Side-chain changes in a minibinder against Streptomyces LldG

The target is the L-lactate dehydrogenase complex protein LldG from Streptomyces.

Target sequence: MPESCQDDVVNASEQVGELLGSLLGPREVYVRSGVGSVADLPSEIHALARTAQEEWAAHADERIPEPSPTEVADALQVVDVGSSASLLASLATESLVWSGVMLQDQIHARQVAEQIVSRLGNEATWMTNLKLAPGPLKEVASSPVTRHTFDGVIAGANGDVFAVLLQVGDD

Starting binder sequence: SEEEKEKEKKAEFLRQLKFYRKKFVSLIDPKIAKKYIDIAKESRGGKRLYSLSIDELKDVIKKYEEFVEKAKKIQ

Computed backbone of the complex, before any changes:
């Protein structure tokens, strides 16, 4: 019986991973999912930030360590679950670097974001590094979770499965 | 420590740089702003801003201030 519950968790994480994977394409967007809890989010964001740096390493002499998991945790704040799908869709589609630029199809991203949030459920904890205020996300200050000029992350976990989406950009 | 002081100082300069960047982009067509910012990036060898020294960051901030002044005159 415990092994059956473990298989369900693995299957759920794979389904979330497939949904997140459909948002890949823009070089600015990175995703990560798996089996884990809220406590794992800073480490999983740290790992994703490293992946993004490796893909953007046009300048191999950049030897700046990514923010530690502790620094990432300090940058995060909880987001109301009711706002999480909108923020996830916005980070997948709206450039943090260039106002008014869309990285990919917004209708698709919104549908995918709603499915991810639904699969994690209403008791999931969602977190972001953006200092949210009324208004457009692209004008929002943030606490860094990468060493890119701009970054925005949305991460959620329900105790079994986690999902992370990261947008980065440089000047 | 000296490392912590340098990190805080660099973060302060990066915040200042982002302020002027945001002001510049708000004053001019984003496509034109991109050309200016890309030229500035090319002039520093394509290096990411966080990789720059404090002195290099000061130079970029000065360029962004000049971009803002130029954009104001175009208006």
């Amino acid at each position: 019986m415990p092994e059956s519950c473990q298989d369900d968790v693995v299957n759920a994480s794979e389904q979330v991973g497939e949904l997140l994977g459909s948002l890949l394409g823009p070089r600015e967007v990175y995703v990560r999912s798996g089996v884990g809890s809220v406590a794992d989010l800073p480490s999983e964001i740290h790992a994703l930030a490293r992946t993004a740096q490796e893909e953007w390493a046009a300048h191999a002499d950049e030897r700046i360590p990514e923010p530690s998991p502790t620094e990432v945790a300090d940058a995060l704040q909880v987001v109301d679950v009711g706002s999480s799908a909108s923020l996830l869709a916005s980070l997948a589609t709206e450039s943090l670097v260039w106002s008014g630029v869309m990285l990919q199809d917004q209708i698709h991203a919104r549908q995918v974001a709603e499915q991810i949030v639904s699969r994690l459920g209403n008791e999931a904890t969602w977190m972001t590094n953006l200092k949210l205020a009324p208004g457009p996300l692209k004008e929002v200050a943030s606490s860094p979770v990468t060493r890119h000029t701009f970054d925005g992350v949305i991460a959620g976990a329900n105790g079994d499965v986690f999902a992370v989406l990261l947008q980065v950009g440089d000047d | 420590s000296e490392e912590e002081k340098e990190k805080e100082k660099k973060a302060e300069f990066l915040r200042q740089l982002k302020f002027y960047r945001k002001k510049f982009v708000s004053l001019i067509d984003p496509k034109i702003a991109k050309k200016y910012i890309d030229i500035a990036k090319e002039s520093r060898g394509g290096k990411r801003l966080y990789s720059l020294s404090i002195d290099e960051l000061k130079d970029v901030i000065k360029k962004y201030e000049e971009f803002v002044e130029k954009a104001k005159k175009i208006q």

All structures and binding changes described here are computational predictions, not experimental observations.

The first candidate makes the change L14→I in helix 1 of the binder, and the model expects binding to rise sharply over the starting design. Neither side chain holds a steady contact with the target. Elsewhere, binder R48 stops packing against target D170, and binder S51 loses its hydrogen bond to target E62. The contacts do not explain the gain. This candidate becomes the baseline, the design on which further changes are made and judged.

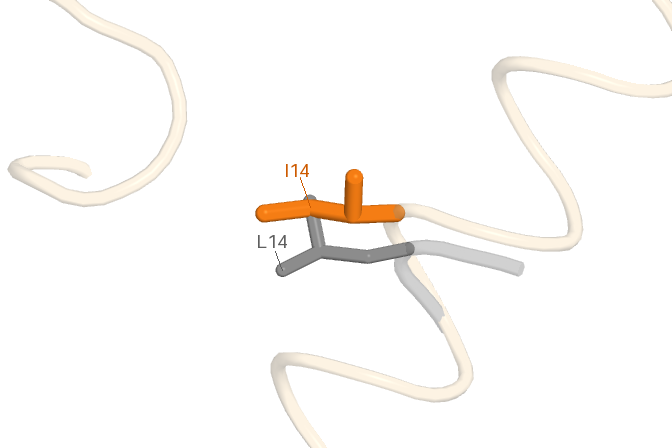
L14→I, with the old side chain in gray and the new in orange; target residues, otherwise blue, are too distant to be drawn. These views use one predicted model apiece and draw its polar contacts as dashes; only those that persist from model to model count as bonds in the text.

The predicted affinity conferred by K7→T and K18→Y, both in helix 1, falls far below that of the baseline. T7 rests against target R147 and removes a like-charge pairing. Y18 keeps the lysine's contact with target F150 but loses its packing and backbone hydrogen bond with target T149. Relieving repulsion should help, so position 18 is the likelier cause, although the changes are not separated. Neither is kept.

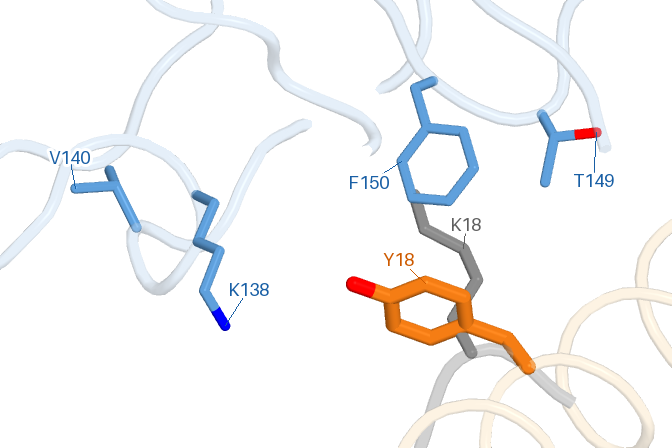
K18→Y, with target K138, V140, T149 and F150.

Applied to the baseline, R15→L and R21→F in helix 1 are predicted to favor binding. L15 reaches target V140, where the arginine had no stable partner. F21 gives up a hydrogen bond to the target V97 backbone and a salt bridge to target D171, but lies against target V97, W98, F150 and D171. Binder K22 also gains hydrogen bonds to the target backbone at L96 and V97, and binder K7 pairs with target E71. An aromatic ring plausibly suits the largely nonpolar patch around position 21. Both changes enter the baseline.

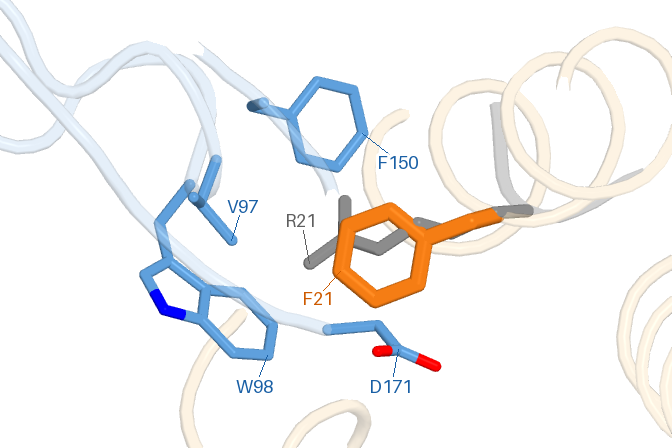
R21→F, with target V97, W98, F150 and D171.

After K22→W, P30→W and Y64→E, one in each helix, modelled binding is greatly reduced. In the baseline, binder K22 hydrogen-bonds to target L96, V97 and S99, binder Y64 hydrogen-bonds to target D171, and binder P30 only grazes target W98 and S99. The candidate cannot be placed reliably on the target, so its contacts are unknown. Loss of the lysine's amino group, which can donate several hydrogen bonds, is one possible cause. The baseline stands.

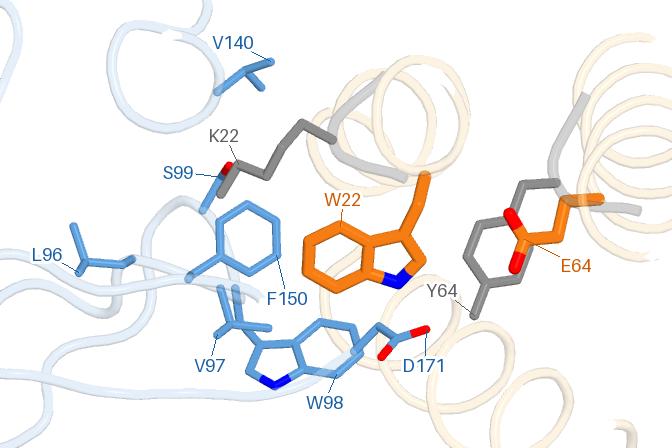
K22→W and Y64→E overlaid on the baseline pose, with target L96, V97, S99, F150 and D171.

With L49→F and S51→F in the loop after helix 2, predicted binding deteriorates markedly. F49 meets target T149 and D171 as the leucine did, and F51 packs against target E62 and I64, which the serine hardly reached. Binder Y64 loses its hydrogen bond to target D171. Bulky nonpolar rings may be poor neighbors for these acidic residues, despite the added contact. Both changes are discarded.

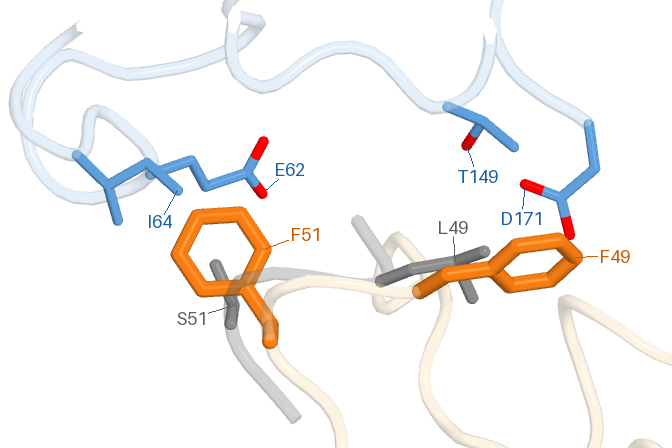
L49→F and S51→F, with target E62, I64, T149 and D171.

For R48→T in the same loop, the model expects binding to fall. The arginine forms a salt bridge with target D170 and meets target E62 through packing and a hydrogen bond from its own backbone. Threonine merely brushes target I64, and the salt bridge between binder K7 and target E71 also disappears. A short, neutral side chain appears to serve this acidic region less well, and R48 is retained.

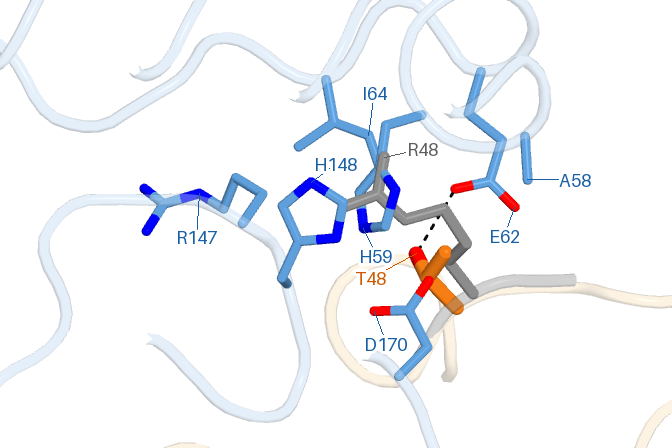
R48→T, with target E62, I64, R147 and D170.

The computed affinity conferred by L15→R, F21→R and V25→L trails that of the baseline. R15 loses contact with target V140, while R21 recovers its polar bonds to target V97 and D171 but leaves target W98. L25 touches target W98 but no longer S99. Binder K22 loses the backbone hydrogen bonds that appeared when the two arginines were replaced, which suggests that nearby side chains influence its placement. The baseline is unchanged.

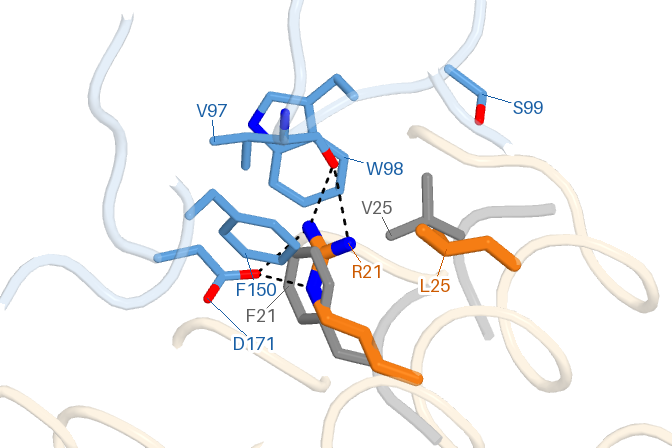
F21→R and V25→L, with target V97, W98, S99, F150 and D171.

Introduced into helix 1, K18→S and F19→I disfavor binding in the model. Binder K18 spans target V140, T149 and F150, of which serine reaches only F150. I19 loses the phenylalanine's contact with target L137. New contacts from binder R48 and S51 to target D61 apparently fail to offset the reduced packing. Neither change is carried forward.

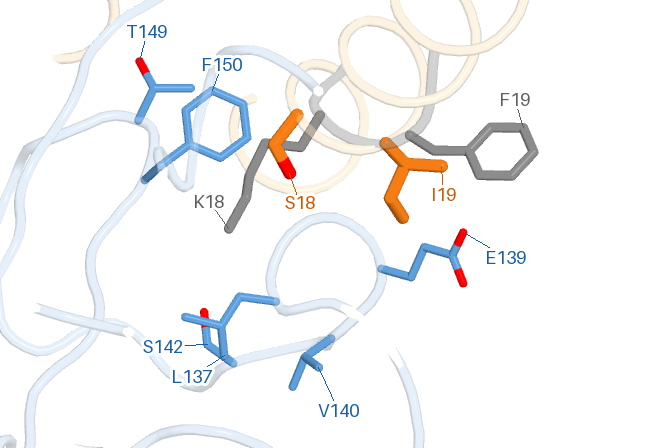
K18→S and F19→I, with target L137, V140, T149 and F150.

After F13→L, L17→F and V25→Q, all in helix 1, predicted binding is improved. Position 13 has no lasting target contact with either side chain. F17 packs against target T149 and D171, whereas the leucine only skimmed D171. Q25 stays against target W98 and adds hydrogen bonds to the target backbone at V97 and S99. These additions probably outweigh the hydrogen bonds that binder K41 and Y64 lose to target D171, although no single change can be credited. All three join the baseline.

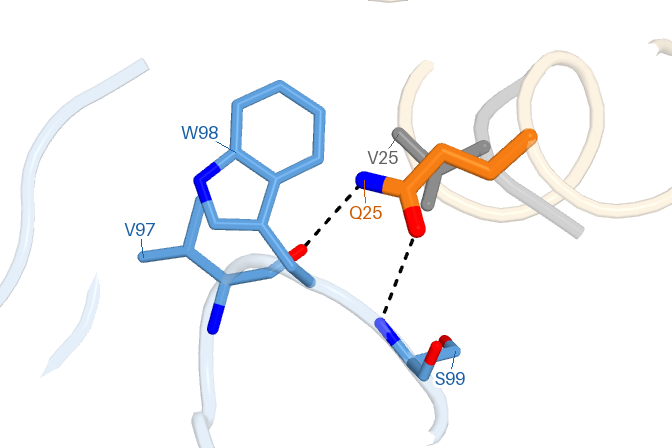
V25→Q, with target V97, W98 and S99.

With L15→R and Y20→F in helix 1 and K70→E in helix 3, computed binding remains essentially unchanged. Binder L15 now makes only glancing contact with target V140 and S142, and arginine makes no steady contact. Positions 20 and 70 stay off the interface. The result hints that F21 mattered more than L15 when the two arrived together. The baseline is kept.

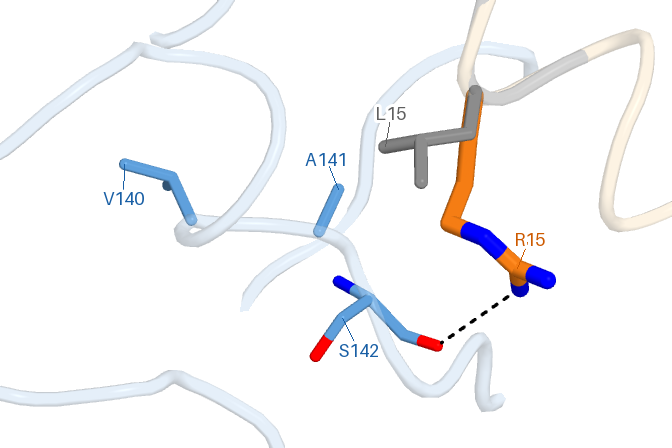
L15→R, with target V140, A141 and S142.

For F21→N, K34→Y and R48→H, the model expects binding to fall steeply. N21 scarcely reaches the patch that phenylalanine covered, and binder K22 loses its hydrogen bond to target S99. H48 remains against target I64 but lacks the arginine's bonds to target Q53 and D170. In helix 2, Y34 keeps contact with target W98 and adds target V101 and a hydrogen bond to the S99 backbone, but any benefit seems overwhelmed by the losses. None of the changes is adopted.

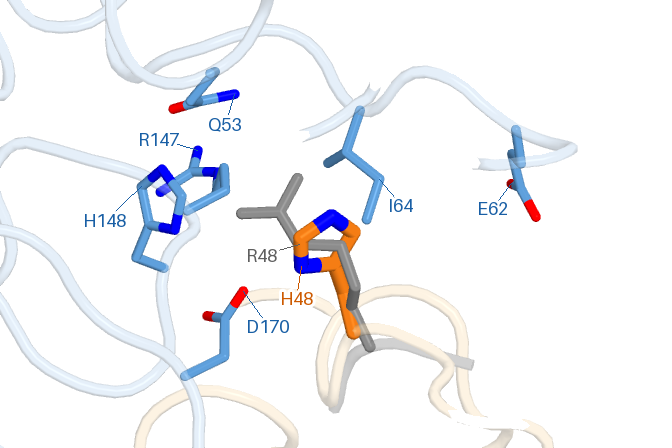
R48→H, with target Q53, E62, I64 and D170.

The predicted affinity conferred by K18→L and K22→A lags far behind that of the baseline. Both lysines lie against target F150. Binder K18 hydrogen-bonds to target S142, and binder K22 to target L96, V97 and S99. The model finds no dependable arrangement for the candidate, but neither new side chain can form such bonds, which may account for the drop. Both lysines stay.

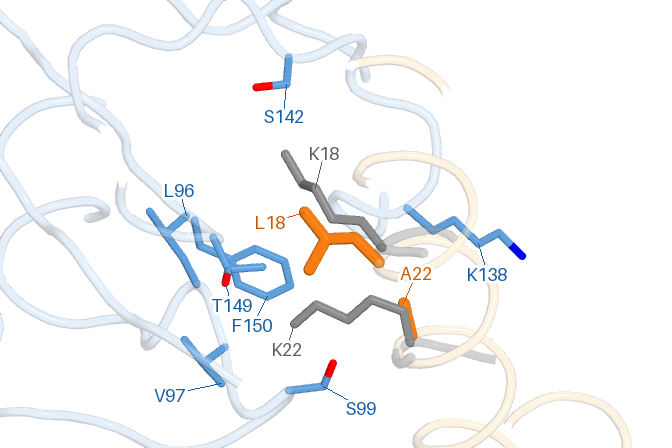
K18→L and K22→A overlaid on the baseline pose, with target L96, V97, S99, S142 and F150.

Applied alone, F21→G strongly disfavors modelled binding. Glycine retains none of the ring's packing against target V97, W98, F150 and D171, and binder K22 again loses its bond to target S99. This candidate isolates position 21 and supports the ring's role as an anchor, although glycine may also destabilize the helix. F21 is retained.

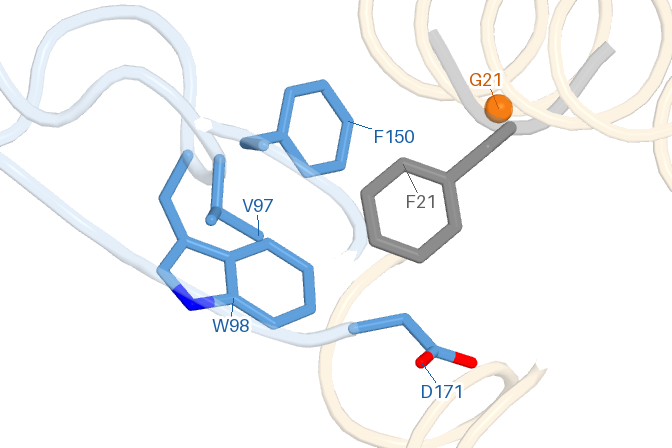
F21→G, with target V97, W98, F150 and D171.

After I28→V and S53→P, both in binder loops, predicted binding is about the same. Neither position engages the target steadily before or after. Binder L49 loses its packing against target T149 at no evident cost. The changes are not kept.

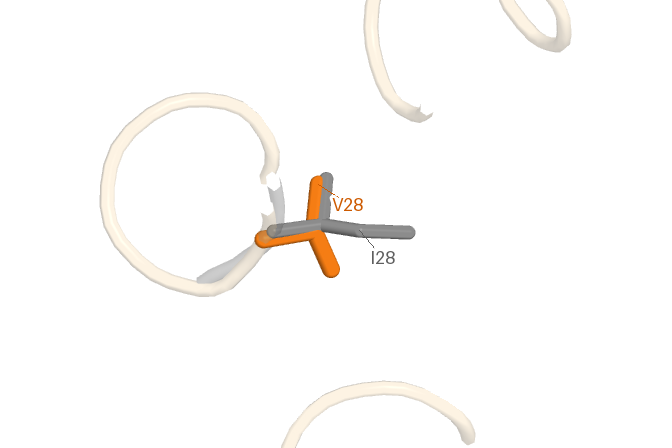
I28→V, with no target residue near enough to be drawn.

With I28→V alone, computed binding holds at about the baseline level. Valine, like isoleucine, has no stable target contact here, so removing one carbon plausibly matters little. I28 stays.

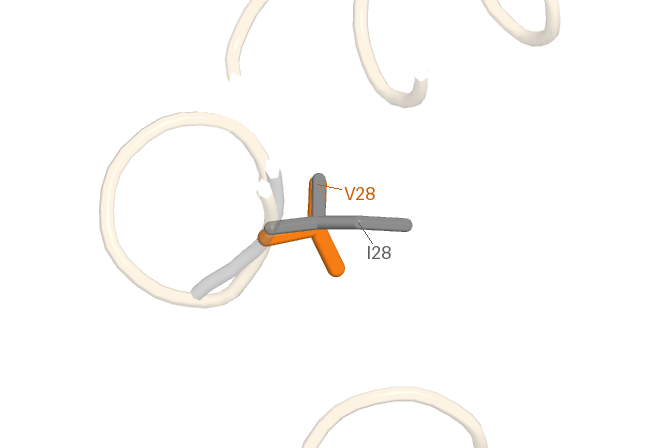
I28→V as a single change, with no target residue within drawing range.

The best design overall is the ninth candidate, which carries F13→L, L14→I, R15→L, L17→F, R21→F and V25→Q. It is predicted to bind far better than the starting design, and its interface is modelled with confidence.

Final binder sequence: SEEEKEKEKKAELILQFKFYFKKFQSLIDPKIAKKYIDIAKESRGGKRLYSLSIDELKDVIKKYEEFVEKAKKIQ

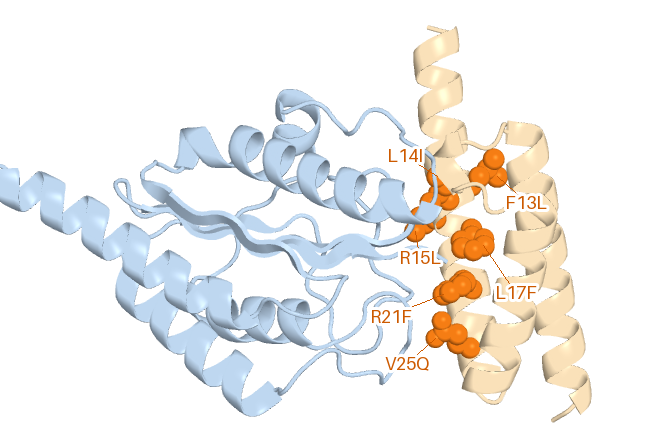
The final complex, with the target in pale blue, the binder in pale orange and the side chains that differ from the start as orange spheres.

Against LldG, the predictions favor a first helix that combines aromatic packing with hydrogen bonds to the target backbone. The best-supported feature is binder F21, set against target V97, W98 and F150. Around it, changes made in groups point to lysines at binder positions 18 and 22, which pack against target F150 while bonding to S142 and the L96–S99 loop, respectively. They also support binder Q25, bonding to that same loop, and binder F17 against target T149 and D171. In the binder loop, the long, positive R48 is preferred beside target D170, and binder I14 is favored for reasons the contacts do not reveal. The predictions argue against small or polar residues at binder position 21, replacing either lysine or R48, and placing phenylalanines at both 49 and 51, while positions 15, 20, 28, 53 and 70 appear to tolerate the changes tried.